This post follows a small designed protein, a minibinder of 65 residues, through a series of substitutions. The target is subunit E of the A-type ATP synthase from Micrarchaeota archaeon, possibly one domain of the full protein. In the enzyme, this subunit belongs to the peripheral stalk, which helps hold the machine together.

The site is built mostly from helices. One stretch runs from about A70 to R111 and offers greasy residues such as V81, L89, M93, F96 and F107, with charged ones such as E74, D84 and K100 among them. The other lies near the end of the chain, from L168 to R189, and mixes leucines and F178 with K175, K182 and R186. A binder here has to satisfy both greasy patches and charge.

Structure-based predictions, not laboratory measurements, are the source of every structure and binding effect described here.

Target sequence: MGIDHLTADILAEARKEAKAITDAAEAEKKKALDEEKQKVKKLLSAAEKEADAFVAAQQRERIAWAKLEAKKIEGEARESVIRDAMDSLYKNMADFRKSKPEQYEKFLNERVNAATTEIVTKTHIARVCKGDKKLLKGFGGTIREDLTGMGGAIVLSPDESVQVDCTLEGLFEEKREFLRKKLYERLFR

Starting binder sequence: DEIDLDDLSDDEKFLVFMVDKAANRIRGNYGSKTNILVKIIRAADSGDEEAYAAALRAIRELLRR

Predicted structure:
């Protein structure tokens, strides 16, 4: 064995050991980087899930607000139909005297007779629309054809200190909420 | 839920008759509008996005006349 062969063998062993050290260091570096990449990936995945949950909650809140808005608009639309129905009812009552004269005569006498039992006097005054005097049968007292409006009567005591409103307009206003409730039931039940 | 007519005053009995006339006229004049209102009410109660979109379209058509 010459010195040149011994020197070459020593150097070859040293290079082999140096390469093993550097390869092991690179493998540890790669493993550490891969572990950090997986850790970051898990953190990003968790943040994405939390963001998705937040968006889903916001969408549910938006849907809840939309339901409240739809119920508000629904209520406003129902009120509009009820307003139109109340107007139609008032117009029907205004036409009643002309369109159904026999039923109007019956209505007029029934309301006037009830009013005369409310006002406890010997005689009464009845204010009626023009042409209605002839419809009051058996009325005890003075009949004046000086009422304006859609029909009915106002019945008064002889000194005019007490009166009962038997007009169609008065009945409508007295029973406005009853009428409104009944229309609502018939249209929307 | 039904009100007995014997519990109503004579004035109220007359008015119920007049109410029926008015309601029938409104149904004849506003039948499609009343049906759209029922659809809007049902869509509002359903609670999904398709029903919401349908309710908005129906409301817009109702306002357009």
């Amino acid at each position: 064995m010459g010195i040149d062969h011994l020197t070459a063998d020593i150097l070859a062993e040293a290079r082999k050991e140096a390469k093993a050290i550097t390869d092991a260091a690179e493998a540890e570096k790669k493993k550490a980087l891969d572990e950090e990449k997986q850790k970051v990936k898990k953190l990003l995945s968790a943040a994405e899930k939390e963001a998705d949950a937040f968006v889903a909650a916001q969408q549910r809140e938006r849907i809840a607000w939309a339901k409240l808005e739809a119920k508000k608009i629904e209520g406003e639309a129902r009120e509009s139909v009820i307003r139109d129905a109340m107007d139609s009812l008032y117009k029907n009552m205004a036409d009643f005297r002309k369109s159904k004269p026999e039923q109007y005569e019956k209505f007029l006498n029934e309301r006037v007779n009830a009013a005369t039992t409310e006002i406890v006097t010997k005689t009464h005054i009845a204010r009626v629309c023009k042409g209605d005097k002839k419809l009051l049968k058996g009325f005890g007292g003075t009949i004046r054809e000086d009422l304006t409006g859609m029909g009915g009567a106002i019945v008064l005591s002889p000194d005019e200190s007490v009166q009962v409103d038997c007009t169609l307009e008065g009945l409508f206003e007295e029973k406005r909420e009853f009428l409104r409730k009944k229309l609502y039931e018939r249209l929307f039940r | 839920d039904e009100i007995d007519l014997d519990d109503l005053s004579d004035d109220e009995k007359f008015l119920v008759f007049m109410v029926d006339k008015a309601a029938n006229r409104i149904r004849g004049n506003y039948g499609s509008k009343t049906n759209i209102l029922v659809k809007i009410i049902r869509a509002a109660d359903s609670g999904d996005e398709e029903a919401y979109a349908a309710a908005l379209r129906a409301i817009r058509e109702l306002l357009r006349r």

Each mutant is compared with the baseline, the best design so far. A substitution joins the baseline only if it improves on it.

## M18F

Does binding change when M18, on the binder's helix 1, becomes phenylalanine?

Prediction: predicted affinity rises sharply, and M18F joins the baseline. The starting design has no trustworthy placement on the target, so M18 has no contacts to compare. In the mutant, F18 sits against the target's L89, N92, M93 and F96. A likely reason is that a large aromatic side chain suits this mostly greasy patch.

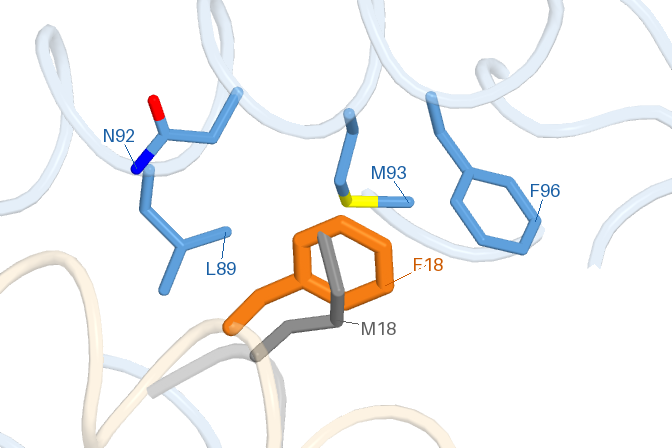
M18F: the old side chain is gray, the new one orange, and the target's L89, N92, M93 and F96 are blue. Here and below, any dashes link polar atoms that lie close in one sampled model; a bond that most other predictions lack is treated as absent in the text.

## D20Q

D20 lies two residues further along helix 1. What if its negative charge is swapped for the neutral amide of glutamine?

Prediction: predicted affinity stays about level, so the baseline keeps D20. The aspartate forms a salt bridge with the target's R186, while Q20 only grazes that arginine. Glutamine has no charge to pair with R186, yet the loss of the salt bridge costs nothing visible here, and the contacts don't show why.

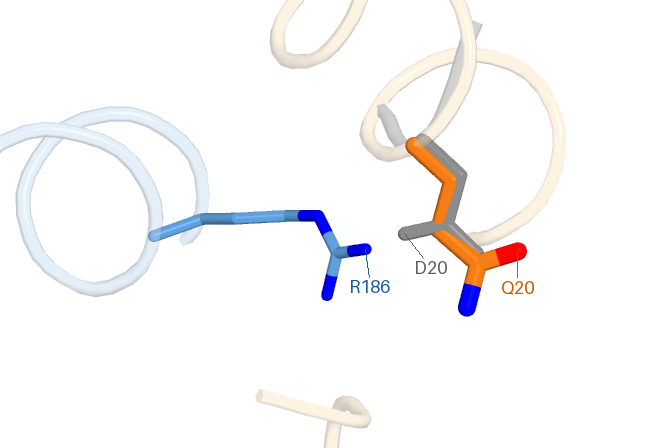
D20Q beside the target's R186.

## A44L

A44 is a small residue on helix 2. Does a bulkier leucine there help?

Prediction: there is no real change in predicted affinity, and A44 stays. The alanine has no steady contact with the target. L44 reaches the target's A66 and K67, but the added contact brings no predicted gain. Perhaps a small alanine and the chain of a charged lysine offer leucine too little greasy surface.

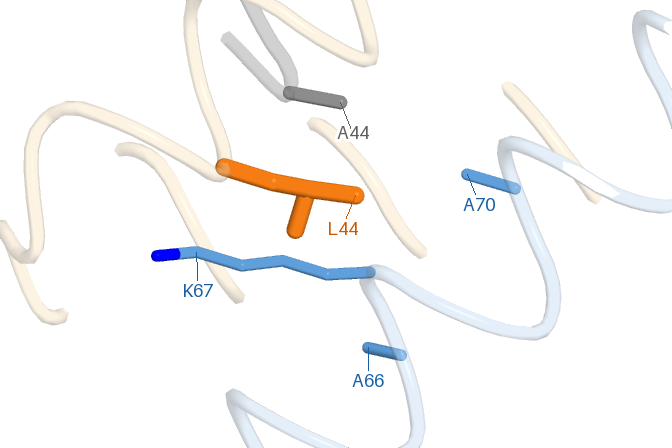
A44L near the target's A66, K67 and A70, with the old binder laid onto the new pose.

## F14N

F14 is an aromatic residue on helix 1. Can a small, polar asparagine stand in for it?

Prediction: predicted affinity falls, and the baseline is unchanged. F14 nestles among four greasy target residues, F96, F107, L168 and L171. N14 keeps only a light touch on F107 and E110. The likely cause is that asparagine is too small and too polar to replace the ring in such a pocket.

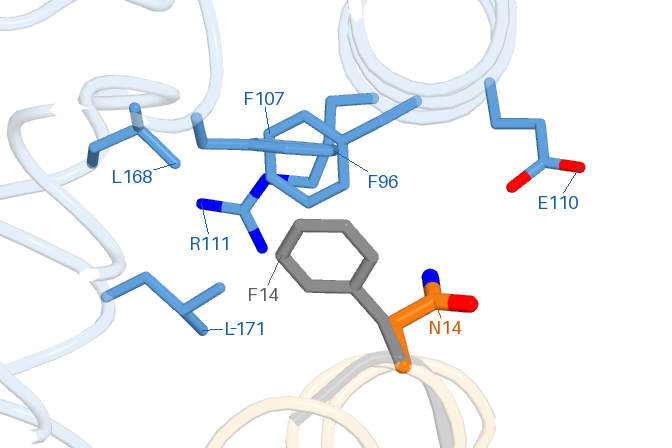
F14N, with the target's F96, F107, E110, R111, L168 and L171.

## F14Y

The same position gets a gentler test. What if F14 keeps its aromatic ring but gains a hydroxyl, as tyrosine?

Prediction: predicted affinity falls again, so F14 remains. Y14 still meets F107 and gains a hydrogen bond to the target's E110, but it loses F96, L168 and L171. Nearby, the binder's D11 now leans on R111. With asparagine and tyrosine both losing ground, the simplest inference is that this greasy pocket disfavors a polar group, even one carried on an aromatic ring.

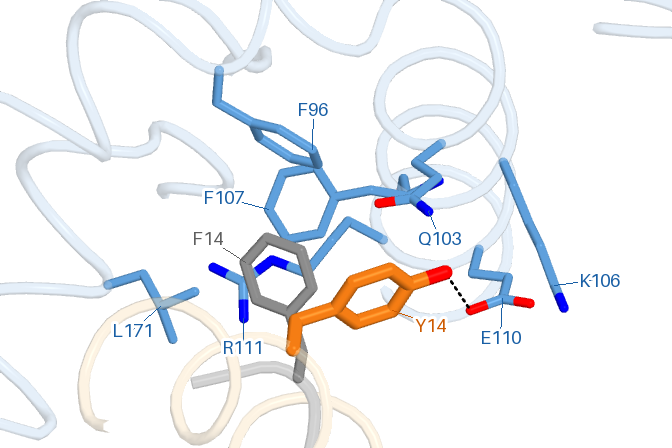
F14Y, with the target's F96, Q103, K106, F107, E110, R111 and L171.

## R27K

Towards the end of helix 1 sits R27. Does it matter whether the positive charge there belongs to arginine or lysine?

Prediction: predicted affinity is essentially unmoved, and the baseline keeps R27. Both side chains hydrogen-bond to the backbone of the target's R186, and K27 also rests against L187. The swap probably matters little because lysine, also long and positively charged, preserves the key hydrogen bond.

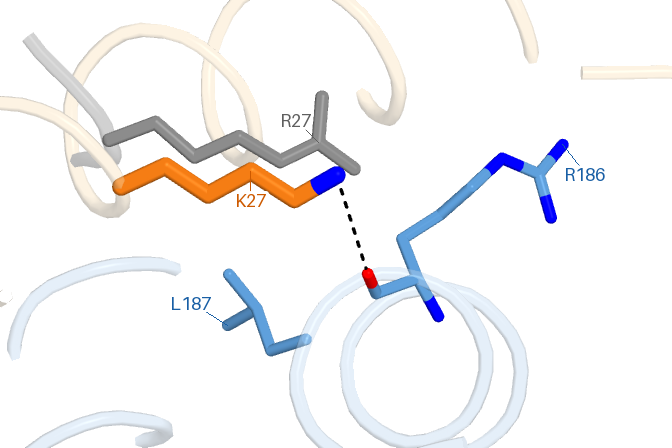
R27K, with the target's R186 and L187.

## D1L

D1 is the binder's first residue, in a loop. Would a greasy leucine do more there?

Prediction: predicted affinity holds steady, so D1 stays. The aspartate makes no lasting contact, and L1 merely skims the target's E185, R186 and R189. Those neighbors are all charged, which may be why a greasy side chain finds little to gain.

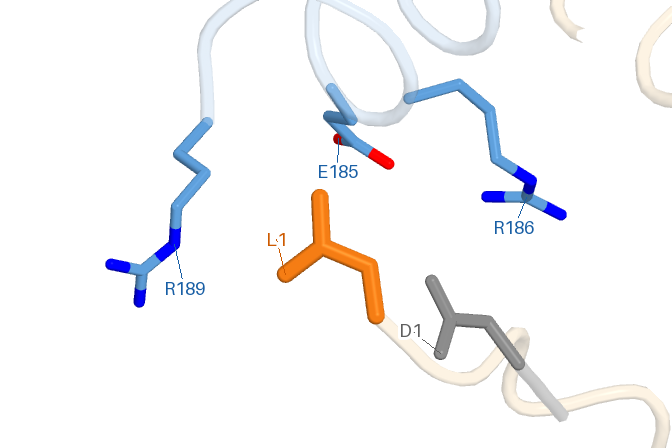
D1L near the target's E185, R186 and R189, with the old binder laid onto the new pose.

## F17Q

F17 neighbors the substituted position 18 on helix 1. Does this spot need its aromatic ring, or will glutamine serve?

Prediction: predicted affinity is about the same, and F17 is retained. F17 lies against the target's K100, whereas Q17 has only faint contact with K100 and Q103. Elsewhere, the binder's L63 picks up a contact with I73. Polar glutamine is plausibly at home beside two polar target residues, which would explain why losing the ring is tolerated.

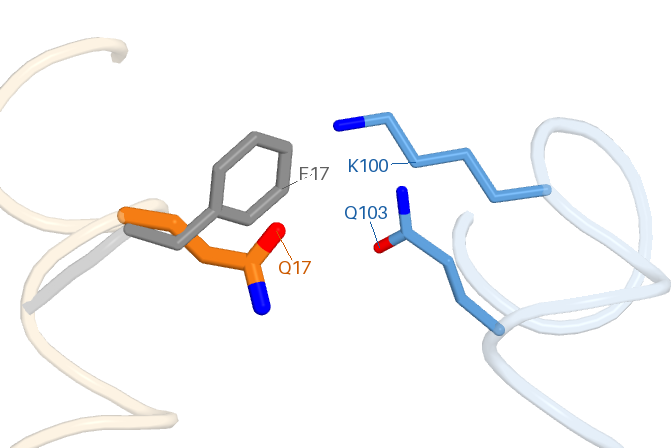
F17Q, with the target's K100 and Q103.

## R25K

R25 is another arginine on helix 1. Is lysine an equal substitute?

Prediction: predicted affinity barely shifts, and the baseline stands. Arginine and lysine alike make only marginal contact with the target's S88. The charge is the same and so is the weak contact, so a neutral result is unsurprising.

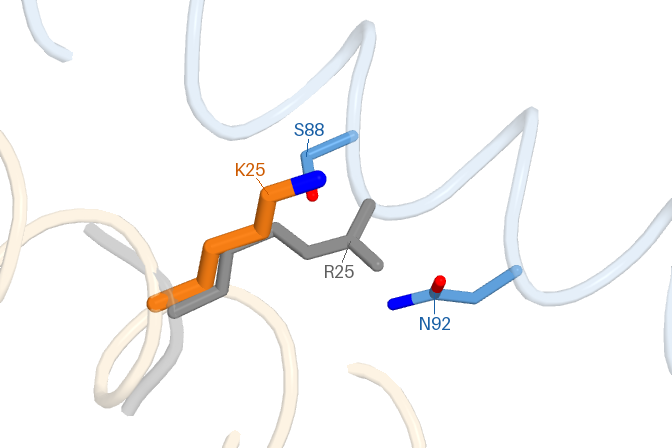
R25K, with the target's S88 and N92.

## I41H

I41, on helix 2, is greasy. What follows if it becomes the more polar histidine?

Prediction: predicted affinity remains level, so I41 is kept. The isoleucine has slight contact with the target's E74 and R78, and H41 keeps only the slight contact with E74. Since little is touching in either case, little seems to be at stake in this pose.

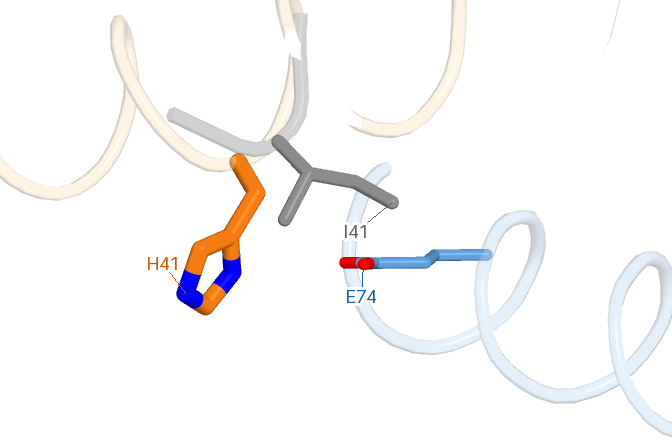
I41H near the target's E74, with the old binder laid onto the new pose.

## E12M

E12 is a negatively charged residue near the start of helix 1. Can methionine, similar in length but uncharged, replace it?

Prediction: predicted affinity falls sharply, and E12 stays. E12 forms a salt bridge with the target's K175 and also lies against F178. The mutant has no reliable placement, so M12 offers no contacts to read. The loss of the negative charge opposite K175 is the likeliest culprit.

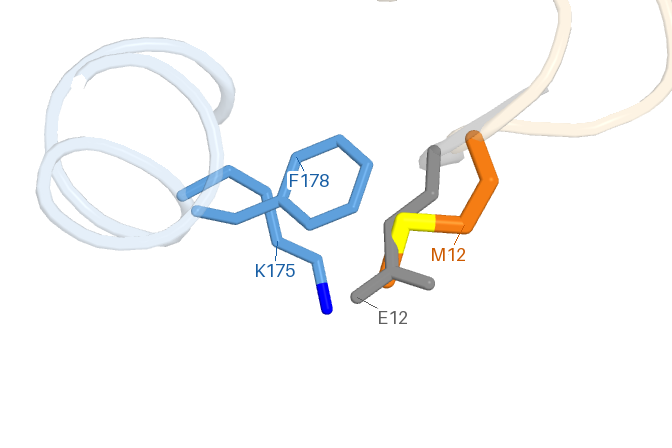
E12M, with the target's K175 and F178.

## I40L

I40 and leucine are both greasy and equal in size, differing only in where the side chain branches. Does that matter on helix 2?

Prediction: predicted affinity rises sharply, and I40L joins M18F in the baseline. Neither I40 nor L40 has a steady contact with the target, so the gain isn't explained by direct touch. The neighbors do change: T34 now meets V81 and hydrogen-bonds to D84, L37 reaches V81, and I26 lets go of D84. The change in branching may subtly resettle helix 2, but the contacts can't prove it.

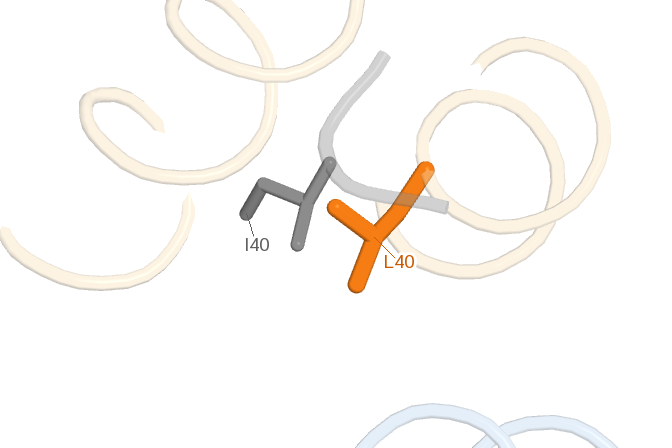
I40L, with no target residue close enough to be drawn.

## D20Q, on the new baseline

D20Q was tried before I40L was present. Does the same substitution behave the same way now?

Prediction: this time predicted affinity falls, and D20 stays. The salt bridge with the target's R186 disappears, and Q20 finds no steady contact. Other contacts go too: V16 with F178, V38 with F188, and R42 with the backbone of R189. Losing the charge pair is a reasonable suspect, though the wider losses may contribute.

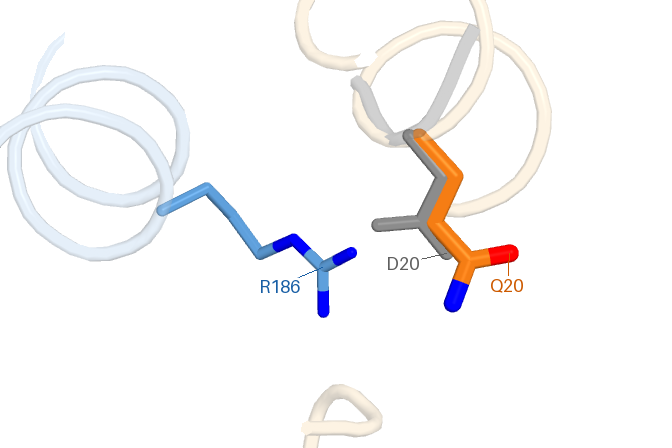
D20Q on the new baseline, with the target's R186.

## L37F

L37 sits on helix 2. Would a larger, aromatic phenylalanine fill its place better?

Prediction: predicted affinity falls sharply, so L37 is kept. L37 rests on the target's V81, but F37 sits instead against I73, E74 and A77. T34 loses both its contact with V81 and its hydrogen bond to D84, while I26 and Y30 take up D84, and V16 leaves F178. The ring is probably too bulky for the leucine's place.

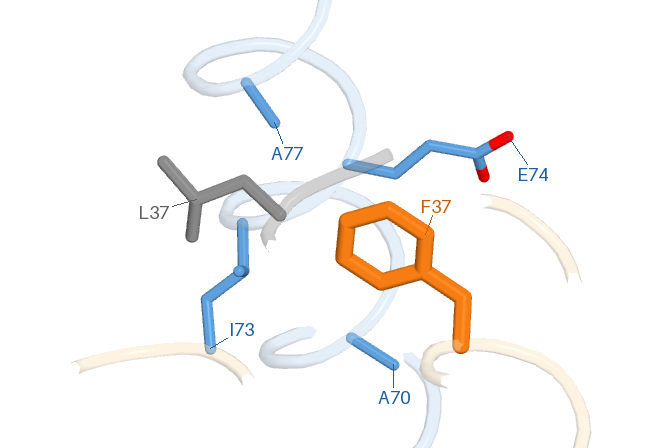
L37F near the target's A70, I73, E74 and A77, with the old binder laid onto the new pose.

## R42Y

R42 is a long, positively charged residue on helix 2. Can tyrosine do its job?

Prediction: predicted affinity drops sharply, and the baseline holds. R42 hydrogen-bonds to the backbone of the target's L187 and R189, and Y42 has no steady contact at all. Again T34 gives up V81 and D84, I26 and Y30 move onto D84, and L37 trades V81 for E74. Tyrosine lacks arginine's charge and its several hydrogen-bonding groups, which may be why it cannot fill in.

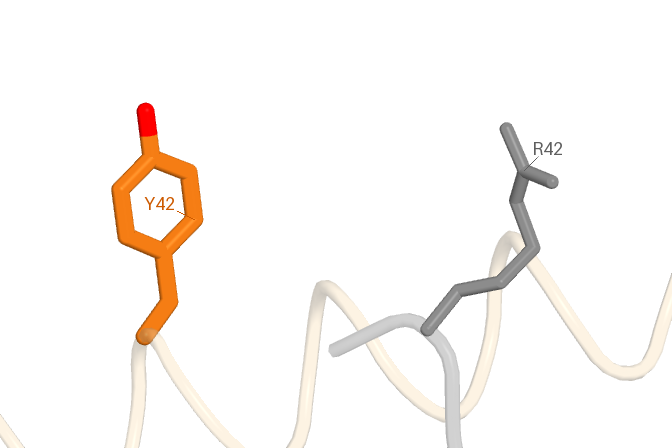
R42Y, with the old binder laid onto the new pose and no target residue close enough to be drawn.

## F18R

Position 18 now holds phenylalanine. What does a positively charged arginine do there?

Prediction: predicted affinity falls sharply, so F18 remains. F18 lies against the target's L89, N92, M93 and F96. With R18 there is no dependable placement, hence no new contacts to describe. Placing a charge against this largely greasy patch is the probable problem.

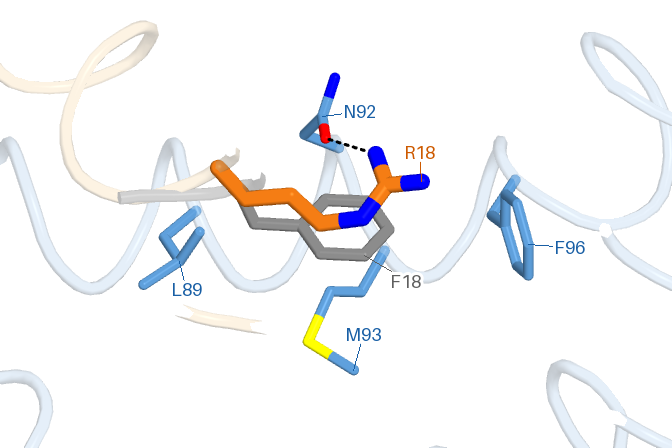
F18R, with the target's L89, N92, M93 and F96.

## F17P

F17 returns, this time with proline as the replacement. Can helix 1 accept it?

Prediction: predicted affinity falls sharply, and F17 stays. The contact with the target's K100 is lost, and so are those of V16 with F178 and T34 with V81 and D84. I26 and Y30 turn to D84, and R60 gains a salt bridge with E69. Since glutamine was tolerated here on the earlier baseline, the missing ring is a weaker explanation than proline's well-known tendency to disrupt helices.

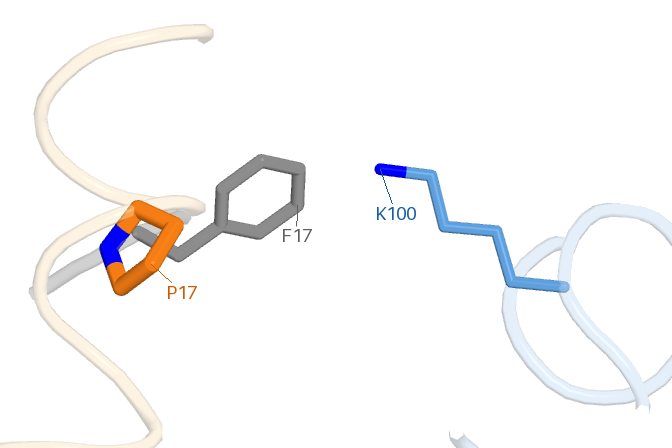
F17P, with the target's K100.

## E12F

E12 gets a second test. Does a large aromatic side chain work where methionine did not?

Prediction: predicted affinity falls sharply, and the baseline keeps E12. As with methionine, the salt bridge to the target's K175 cannot form, and the mutant has no credible placement. Two quite different greasy side chains fail here, which again points to the missing negative charge.

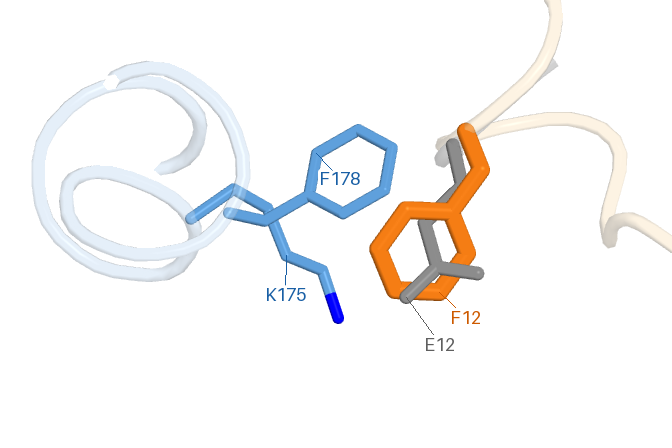
E12F, with the target's K175 and F178.

## The final design

The best design carries M18F + I40L, and its predicted affinity is far above that of the start.

Final binder sequence: DEIDLDDLSDDEKFLVFFVDKAANRIRGNYGSKTNILVKLIRAADSGDEEAYAAALRAIRELLRR

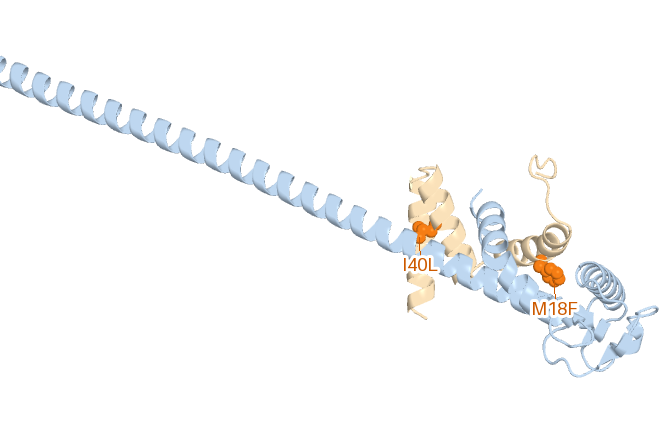
The whole complex, with the target in pale blue, the binder in pale orange, and the side chains at positions 18 and 40 as orange spheres.

## What this target wants from a binder

The predictions favor a helix 1 that alternates grease and charge. Position 18 wants a large aromatic side chain against L89, M93 and F96, and arginine is a poor choice there. Position 14 wants plain phenylalanine among F96, F107, L168 and L171, since both polar replacements lose ground. Position 12 wants a negative charge facing K175, and greasy side chains should be avoided. Aspartate at position 20, facing R186, is the safer choice, though its value shows only on the later baseline. Position 17 tolerates a polar residue but not proline.

On helix 2, the predictions favor leucine at position 37, where a bulkier ring does harm, and arginine at position 42, where it reaches the backbone of L187 and R189. Leucine at position 40 helps without touching the target, a reminder that residues behind an interface can matter. T34's contacts with V81 and D84 appear with that gain and vanish in three of the mutants that fall sharply, so they are worth preserving, although T34 itself is never tested.

Lysine for arginine at positions 25 and 27 makes little difference, and extra grease at positions 1 and 44 earns nothing. Other predicted contacts, such as L15 with M93 and L171, or D45 with R78, look useful but remain untested.